# Side-chain changes in a nanobody designed against a Fido domain

The target was a Fido domain-containing protein from Burkholderiales, possibly a single domain of it.

Target sequence: MNLFCVEPDALLLLHEESLGEQGANSGPCDDALLEAALSHPLHLAVARPVDIADVAAAYACGILRYRPFAVGNERVALLAMGLFLYLNDWRLEAPPQEAADVIWQTSAAILDEPGLANWVRSYL

Starting nanobody: QVQLQESGGGLVQAGGSLRLSCAASGNVSSIWEMGWYRQAPGKEREFVAGITRRYPEYADSVKGRFTISRDNAKNTVYLQMNSLKPEDTAVYYCAAFIRGVIEAYWGQGTQVTVSS

Predicted starting complex, target first:
Amino acid sequence: MNLFCVEPDALLLLHEESLGEQGANSGPCDDALLEAALSHPLHLAVARPVDIADVAAAYACGILRYRPFAVGNERVALLAMGLFLYLNDWRLEAPPQEAADVIWQTSAAILDEPGLANWVRSYL
Amino acid sequence: QVQLQESGGGLVQAGGSLRLSCAASGNVSSIWEMGWYRQAPGKEREFVAGITRRYPEYADSVKGRFTISRDNAKNTVYLQMNSLKPEDTAVYYCAAFIRGVIEAYWGQGTQVTVSS
């Protein structure tokens, strides 16, 4: 079964809707860096066999590596990971604070991409 | 339902150049990204370069030496490979990714051999 990918426009819309509820506007986005970030999971998936958790983690890590937004890249990384899982009929059943913590650990290079994938896998 | 036709591989001395081409046909409007991957004997396939509508991306090992470009009128991508090294020896595969899904169509591969 083929996996559905996260497209830039869908992620941007989700991010803007989330910020609008808090009375904030999205900051500037570098479209080229966003495209590069969202291509990372594609490059991973065709190079070797991967499961859905590997791809979900790659979405988060792509955003954290390329940082296409001036602020809030950790939030976008979590949104990208969650959106990917949702599009593929999975739901991340993790406590929200725990999910935020693992994204922060990944952003700080305390947790690597395989480690984030293992964490996602544990909650599927 | 995308077909990919590769060309341009061959034998070249270290320091030399080659240009690979990959022409896409069929349902080309469904293509999100086209790119090049390579596989040396006994190694895993690895990303070399990719291009979407706007952004080329390169593996660290080829940055500054390889250039990917796209001719939209011909639905063709090119990989200009300069300053070639023996470690660039591999079968090079063209890939096309379909919009909306994580699925790739592959070319047949073309051998690039760089002699020292």

The site comprised a helical stretch of the target, from D31 to V46, together with its N-terminal loop and Y66. The binder's CDR2 lay near target E35, CDR1 and the framework met H43, and CDR3 ran along the loop and over L42 and V46. Numbering is sequential along each chain, rather than by an antibody scheme.

All structures and binding outcomes were computed, not measured. Each mutant was built on, and compared with, the best design so far, termed the baseline.

## 1. R53->D + Y55->V

Evaluating R53->D + Y55->V suggested better binding, and the mutant became the baseline. Binder position 53 gave up its salt bridge with target E35. The neighbouring CDR2 valine kept the tyrosine's contacts with target A32 and A36 and added L33 and Y66. This broader packing may have outweighed the lost bridge, though neither change was isolated.

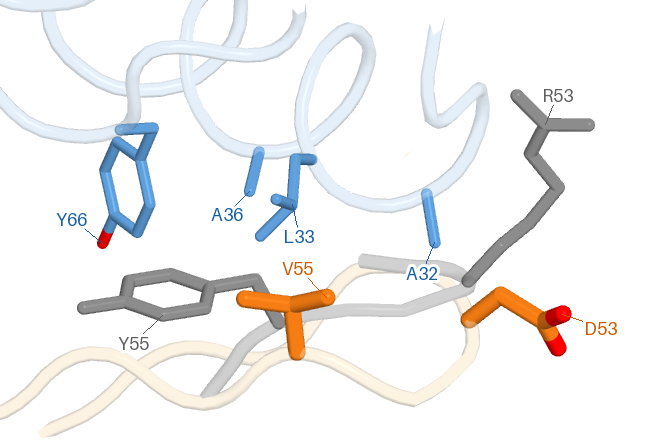
Y55->V and R53->D near target A32, L33, A36 and Y66, with the old binder overlaid on the new pose (old side chains gray, new orange, target blue). Only one of the repeated predictions is pictured each time, with dashes for its possible hydrogen bonds; a bond that most other predictions lack is treated as absent in the text.

## 2. F97->M

F97->M, in CDR3, greatly improved predicted binding and was carried forward. Both side chains lay against target L42 and V46, but binder Y37 now reached target H43, and binder I102 reached A45. Flexible methionine plausibly fitted this hydrophobic surface better than a rigid ring, letting its neighbours settle.

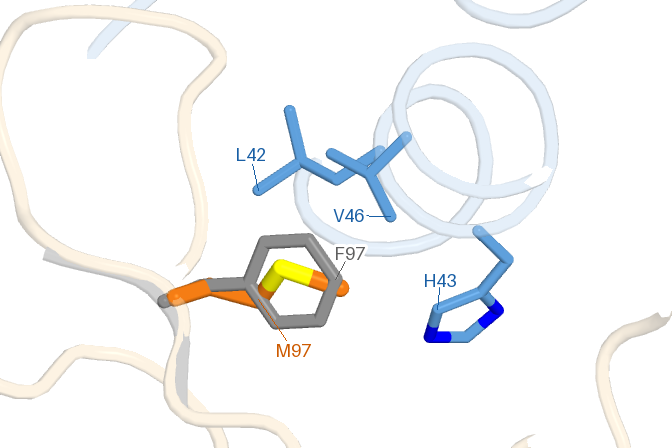
F97->M beside target L42, H43 and V46.

## 3. G100->L + I102->F

The G100->L + I102->F mutant was predicted to bind far worse and was dropped. Binder G100 and I102 had formed backbone hydrogen bonds with target C5 and L3, respectively, and both bonds disappeared. The phenylalanine touched more target residues, but the added bulk apparently disrupted the main-chain pairing.

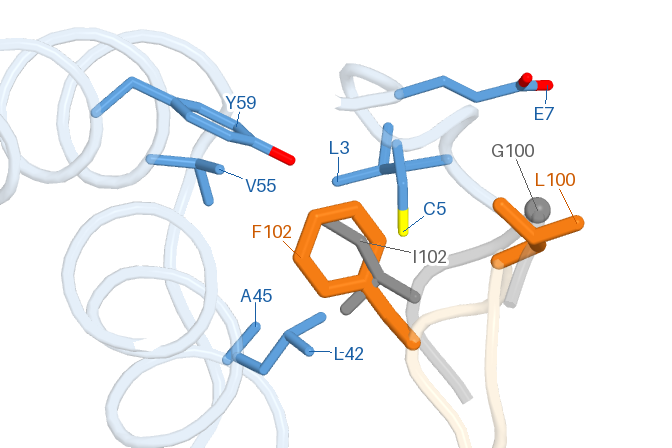
I102->F and G100->L with target L3, C5, E7, L42, A45, V55 and Y59.

## 4. M97->F + V101->I

For M97->F + V101->I, modelled binding was much weaker than the baseline's. The isoleucine added target N2 to the valine's contact with F4, while binder I102 lost target A45 and binder A104 lost V46. Since M97->F undid the gain of mutant 2, it was the likelier cause.

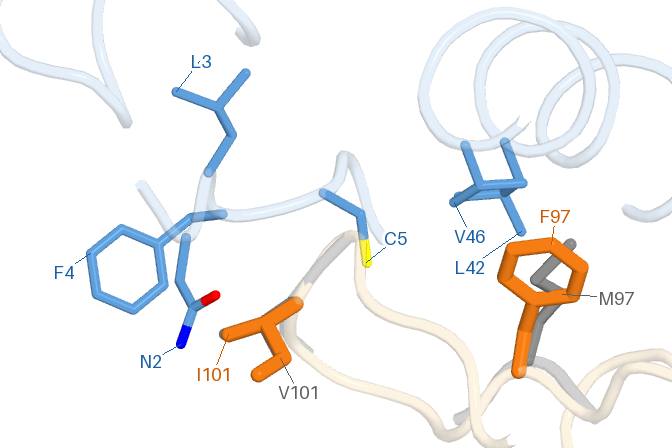
V101->I and M97->F with target N2, L3, F4, C5, L42 and V46.

## 5. V55->W + V101->W

With V55->W + V101->W applied, binding was expected to fall. Binder W55 hydrogen-bonded to the backbone of target A32 and lay against D31 and E35, abandoning L33, A36 and Y66. Binder W101 kept target F4 and added N2. Either large ring may have fitted poorly.

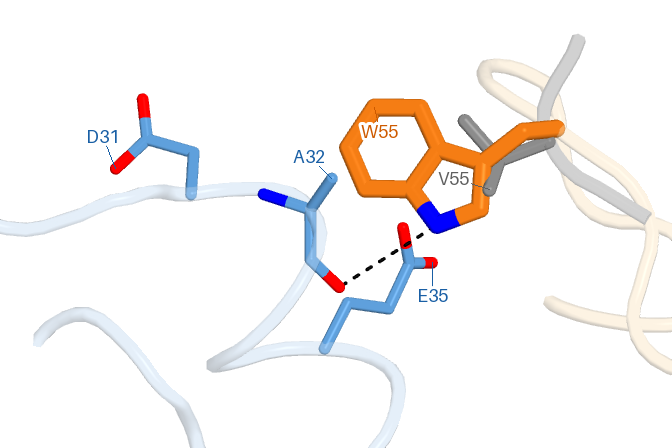
V55->W near target D31, A32 and E35, with the old binder overlaid on the new pose.

## 6. P56->G + G100->S

Assessing P56->G + G100->S pointed to poorer binding. The serine preserved the backbone bonds to target C5 and E7 and added another hydrogen bond to E7. Binder position 56 lost only a marginal contact with target Y66, but glycine may have loosened CDR2. Binder R99 also lost a salt bridge with target E35.

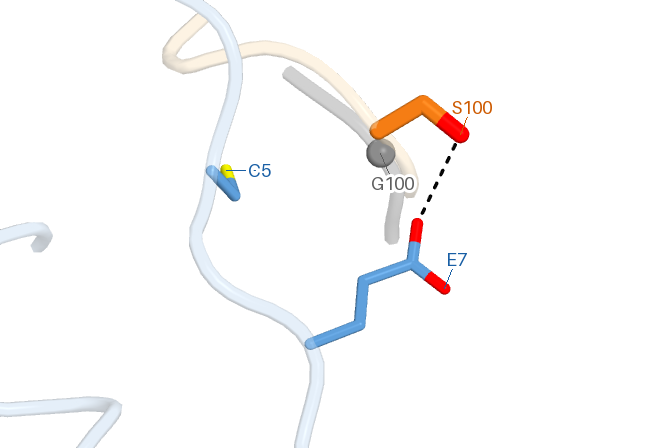
G100->S beside target C5 and E7.

## 7. W32->F + V55->H

W32->F + V55->H improved predicted binding and became the baseline. In CDR1, the tryptophan had rested on target P8 and L38, whereas phenylalanine only grazed E35 and L42. The histidine hydrogen-bonded to target E35 and the A32 backbone, and binder T52 also bonded to E35. This polar network may have suited the acidic surface, although credit belonged to the pair.

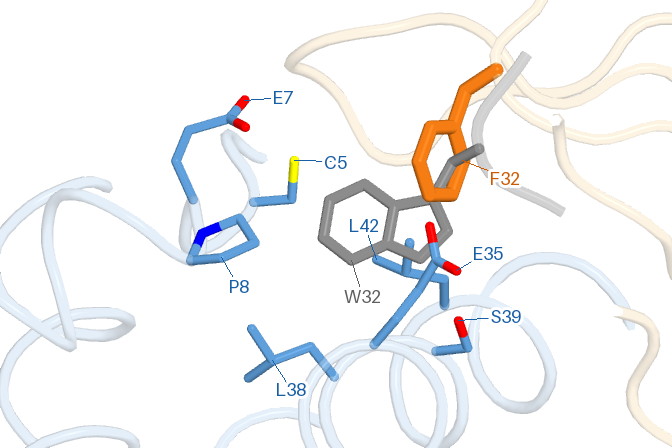
W32->F with target C5, E7, P8, E35, L38, S39 and L42.

## 8. H55->Y + E103->G

The H55->Y + E103->G mutant bound worse in the model and was set aside. Tyrosine lay against target D31, A32 and E35 without either of the histidine's hydrogen bonds, and glycine could not retain the glutamate's bond to target N2. Either polar loss could have been responsible.

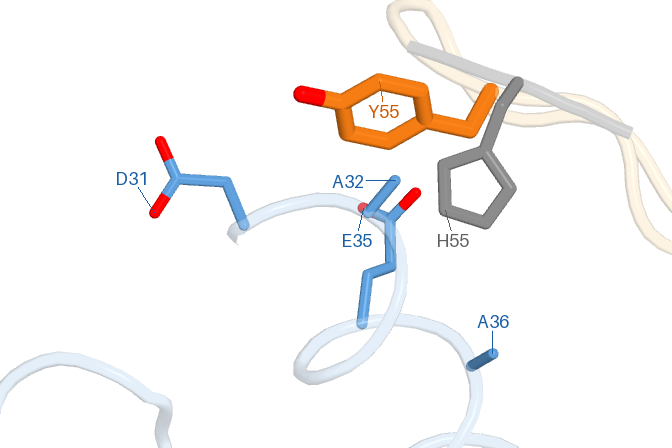
H55->Y beside target D31, A32, E35 and A36.

## 9. R54->H + R99->N

For R54->H + R99->N, predicted binding was weaker than the baseline's. Binder R54 had rested against target E35, which the histidine merely brushed, and neither residue at 99 held a steady contact. The contacts explained little, though removing two positive charges may have reduced attraction to the acidic target.

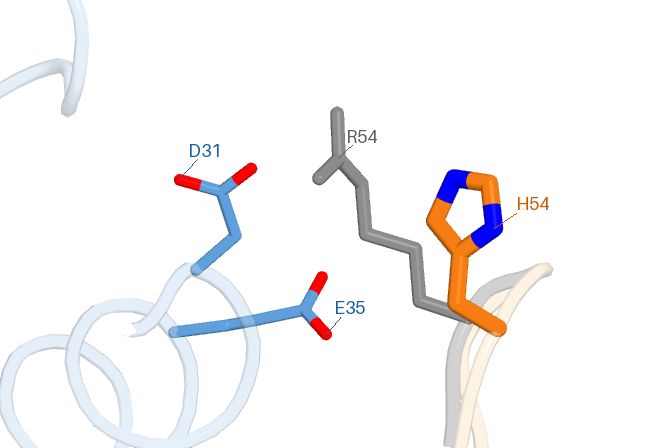
R54->H near target D31 and E35.

## 10. R54->H + M97->F

With R54->H + M97->F applied, expected binding dropped sharply, although the histidine gained a hydrogen bond to target E35. The phenylalanine added target H43 to its contacts with L42 and V46, while binder Y37 lost its packing on H43 and binder E44 its salt bridge with R48. The ring may have displaced the framework.

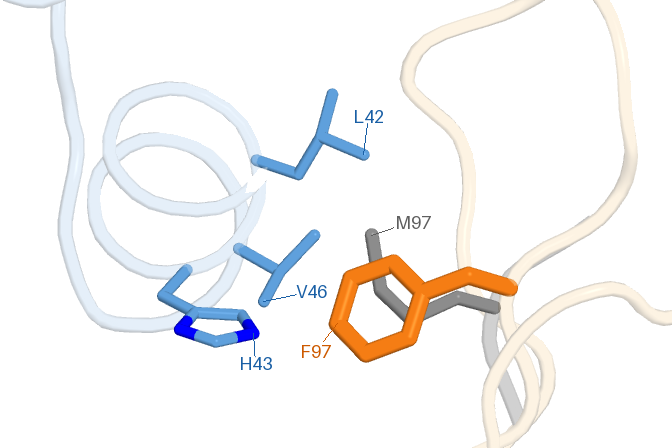
M97->F beside target L42, H43 and V46.

## 11. E33->H + V101->F

Modelling E33->H + V101->F suggested far poorer binding. The CDR1 histidine still touched target H43 but lacked the glutamate's hydrogen bond to it, and new bonds to H43 from binder Y37 and E57 apparently did not compensate. Phenylalanine, like valine, lay against target F4, so the lost carboxylate was a plausible but unproven cause.

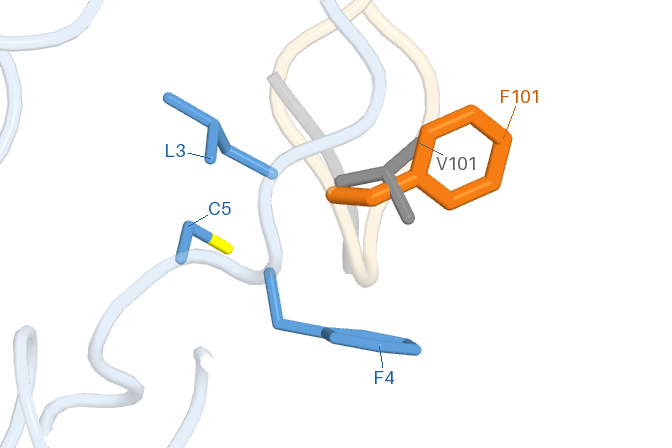
V101->F beside target L3, F4 and C5.

## 12. E33->S + I102->L

E33->S + I102->L greatly worsened predicted binding, and the mutant could not be placed reliably on the target. Serine was probably too short to replace the glutamate's bond to target H43. Leucine, branched differently from isoleucine, may also have fitted poorly among target L3, L42 and A45.

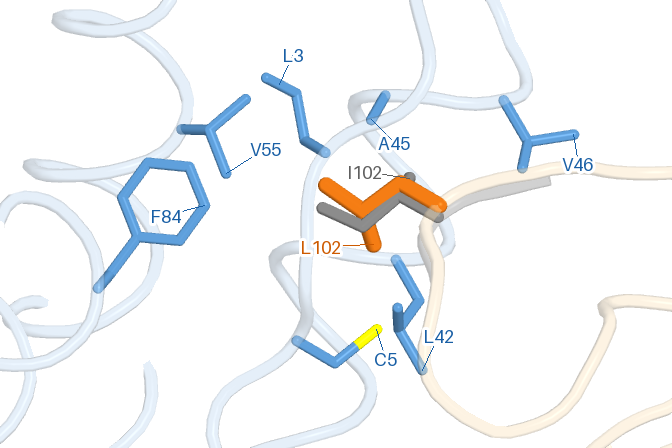
I102->L with target L3, C5, L42, A45, V46, V55 and F84.

## 13. T52->K + H55->F

The T52->K + H55->F mutant was predicted to bind worse and was discarded. Lysine exchanged the threonine's hydrogen bond to target E35 for one to S39, forming no salt bridge, and phenylalanine made no lasting contact. CDR2 thus lost both bonds to E35, a likely reason for the decline.

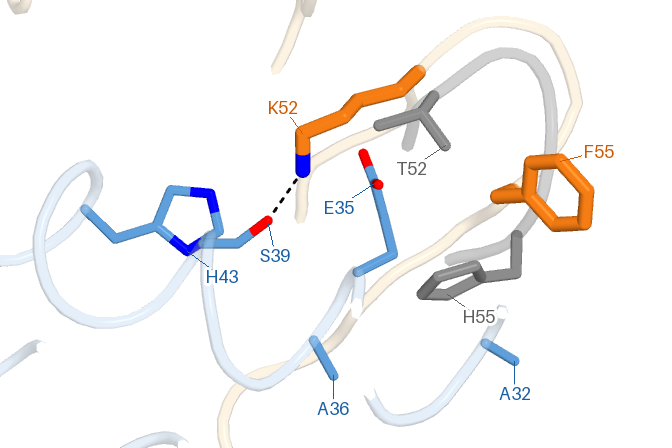
H55->F and T52->K with target A32, E35, A36, S39 and H43.

## 14. M97->F

For M97->F alone, computed binding was far weaker than the baseline's. The ring again reached target H43 as binder Y37 lost that contact, and framework R45 and D60 lost their links to target A47 and R65. This change therefore sufficed to account for the decline in mutant 10.

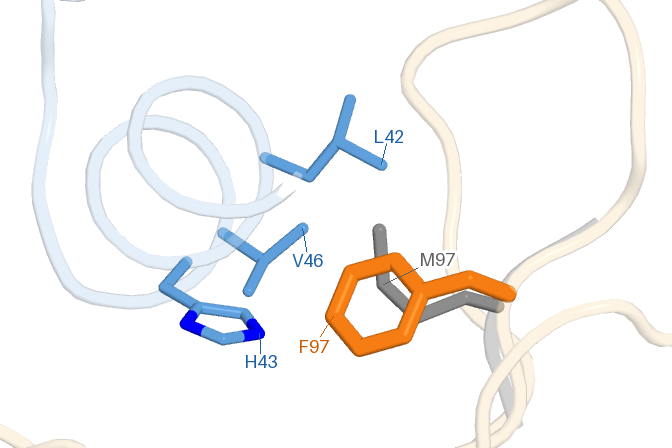
M97->F against target L42, H43 and V46.

## 15. H55->M + A104->L

With H55->M + A104->L applied, predicted binding fell steeply and no dependable pose emerged. Methionine could not donate the histidine's hydrogen bonds to target A32 and E35. Leucine may have been too large where alanine had met target V46, but both explanations remained conjecture.

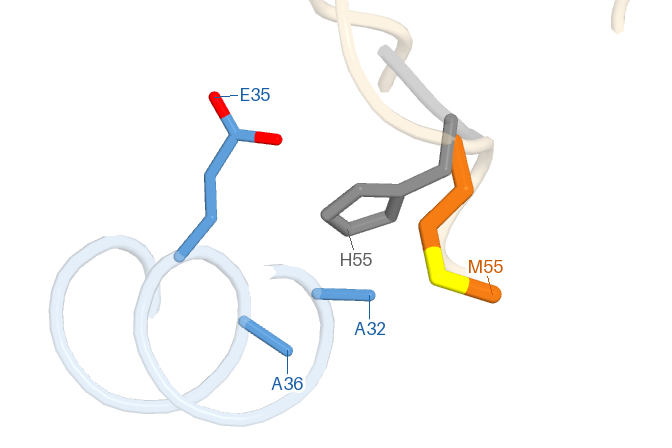
H55->M near target A32, E35 and A36, with the mutant overlaid on the earlier design's pose.

## 16. T52->H + G100->A

Evaluating T52->H + G100->A suggested poorer binding. Alanine kept the backbone bond to target C5, whereas histidine replaced the threonine's hydrogen bond to target E35 with a faint contact. Binder R54 also left E35, so the visible losses lay in CDR2.

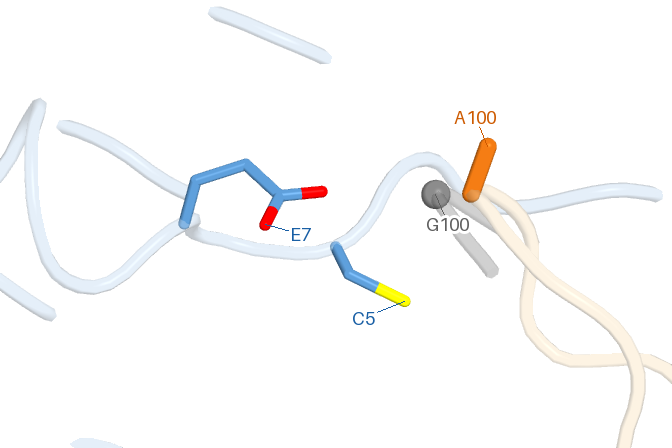
G100->A beside target C5 and E7.

## 17. R54->H

R54->H alone left predicted binding about the same, and the baseline was retained. Histidine rested on target E35 much as arginine had. This tolerance implicated R99->N in the decline of mutant 9, perhaps through its loss of charge.

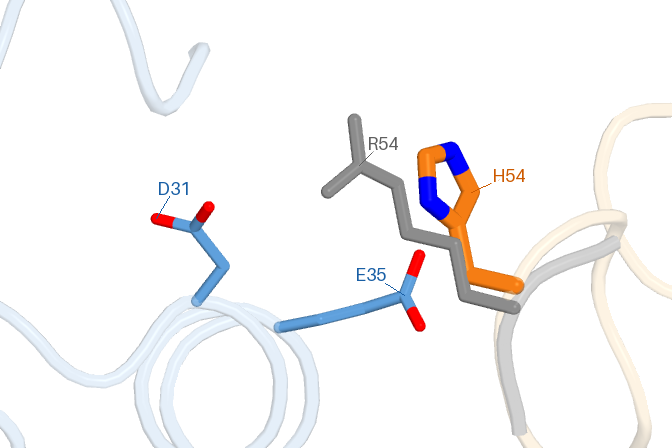
R54->H with target D31 and E35.

## The resulting design and what the target favours

Mutant 7 was the best overall, carrying W32->F, R53->D, Y55->H and F97->M. It was predicted to bind far better than the starting nanobody, with a moderately confident interface.

Final sequence: QVQLQESGGGLVQAGGSLRLSCAASGNVSSIFEMGWYRQAPGKEREFVAGITDRHPEYADSVKGRFTISRDNAKNTVYLQMNSLKPEDTAVYYCAAMIRGVIEAYWGQGTQVTVSS

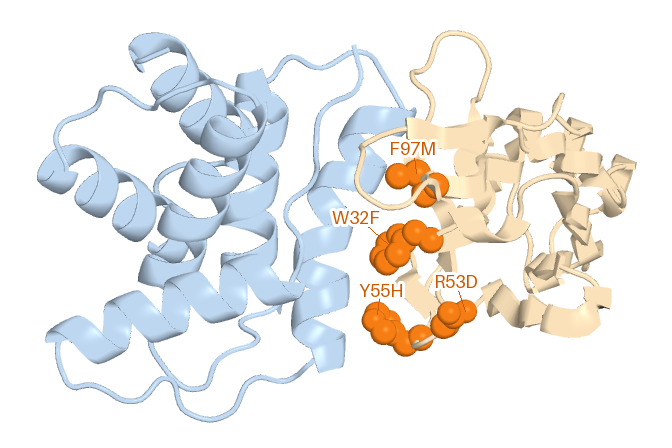
The whole final complex, with the target pale blue, the binder pale orange and the side chains that differ from the start as orange spheres.

The clearest predicted preference was at binder position 97, where target L42 and V46 favoured flexible methionine over phenylalanine. The other preferences rested largely on paired changes and were less certain. Around target E35 and A32, the predictions favoured compact hydrogen-bond donors, T52 and H55, while position 54 accepted arginine or histidine. Target H43 was best met by binder E33, with framework Y37 and F47 alongside. Along the target's N-terminal loop, the favoured CDR3 kept its backbone pairing, with glycine at 100, valine at 101, isoleucine at 102 and glutamate at 103.

The predictions argued against added bulk at binder positions 100 to 102 and 104, and against removing E33, R99 or the CDR2 bonds to target E35. Extra contacts by a larger side chain were no assurance of better predicted binding, particularly when they came at the expense of existing hydrogen bonds or framework packing.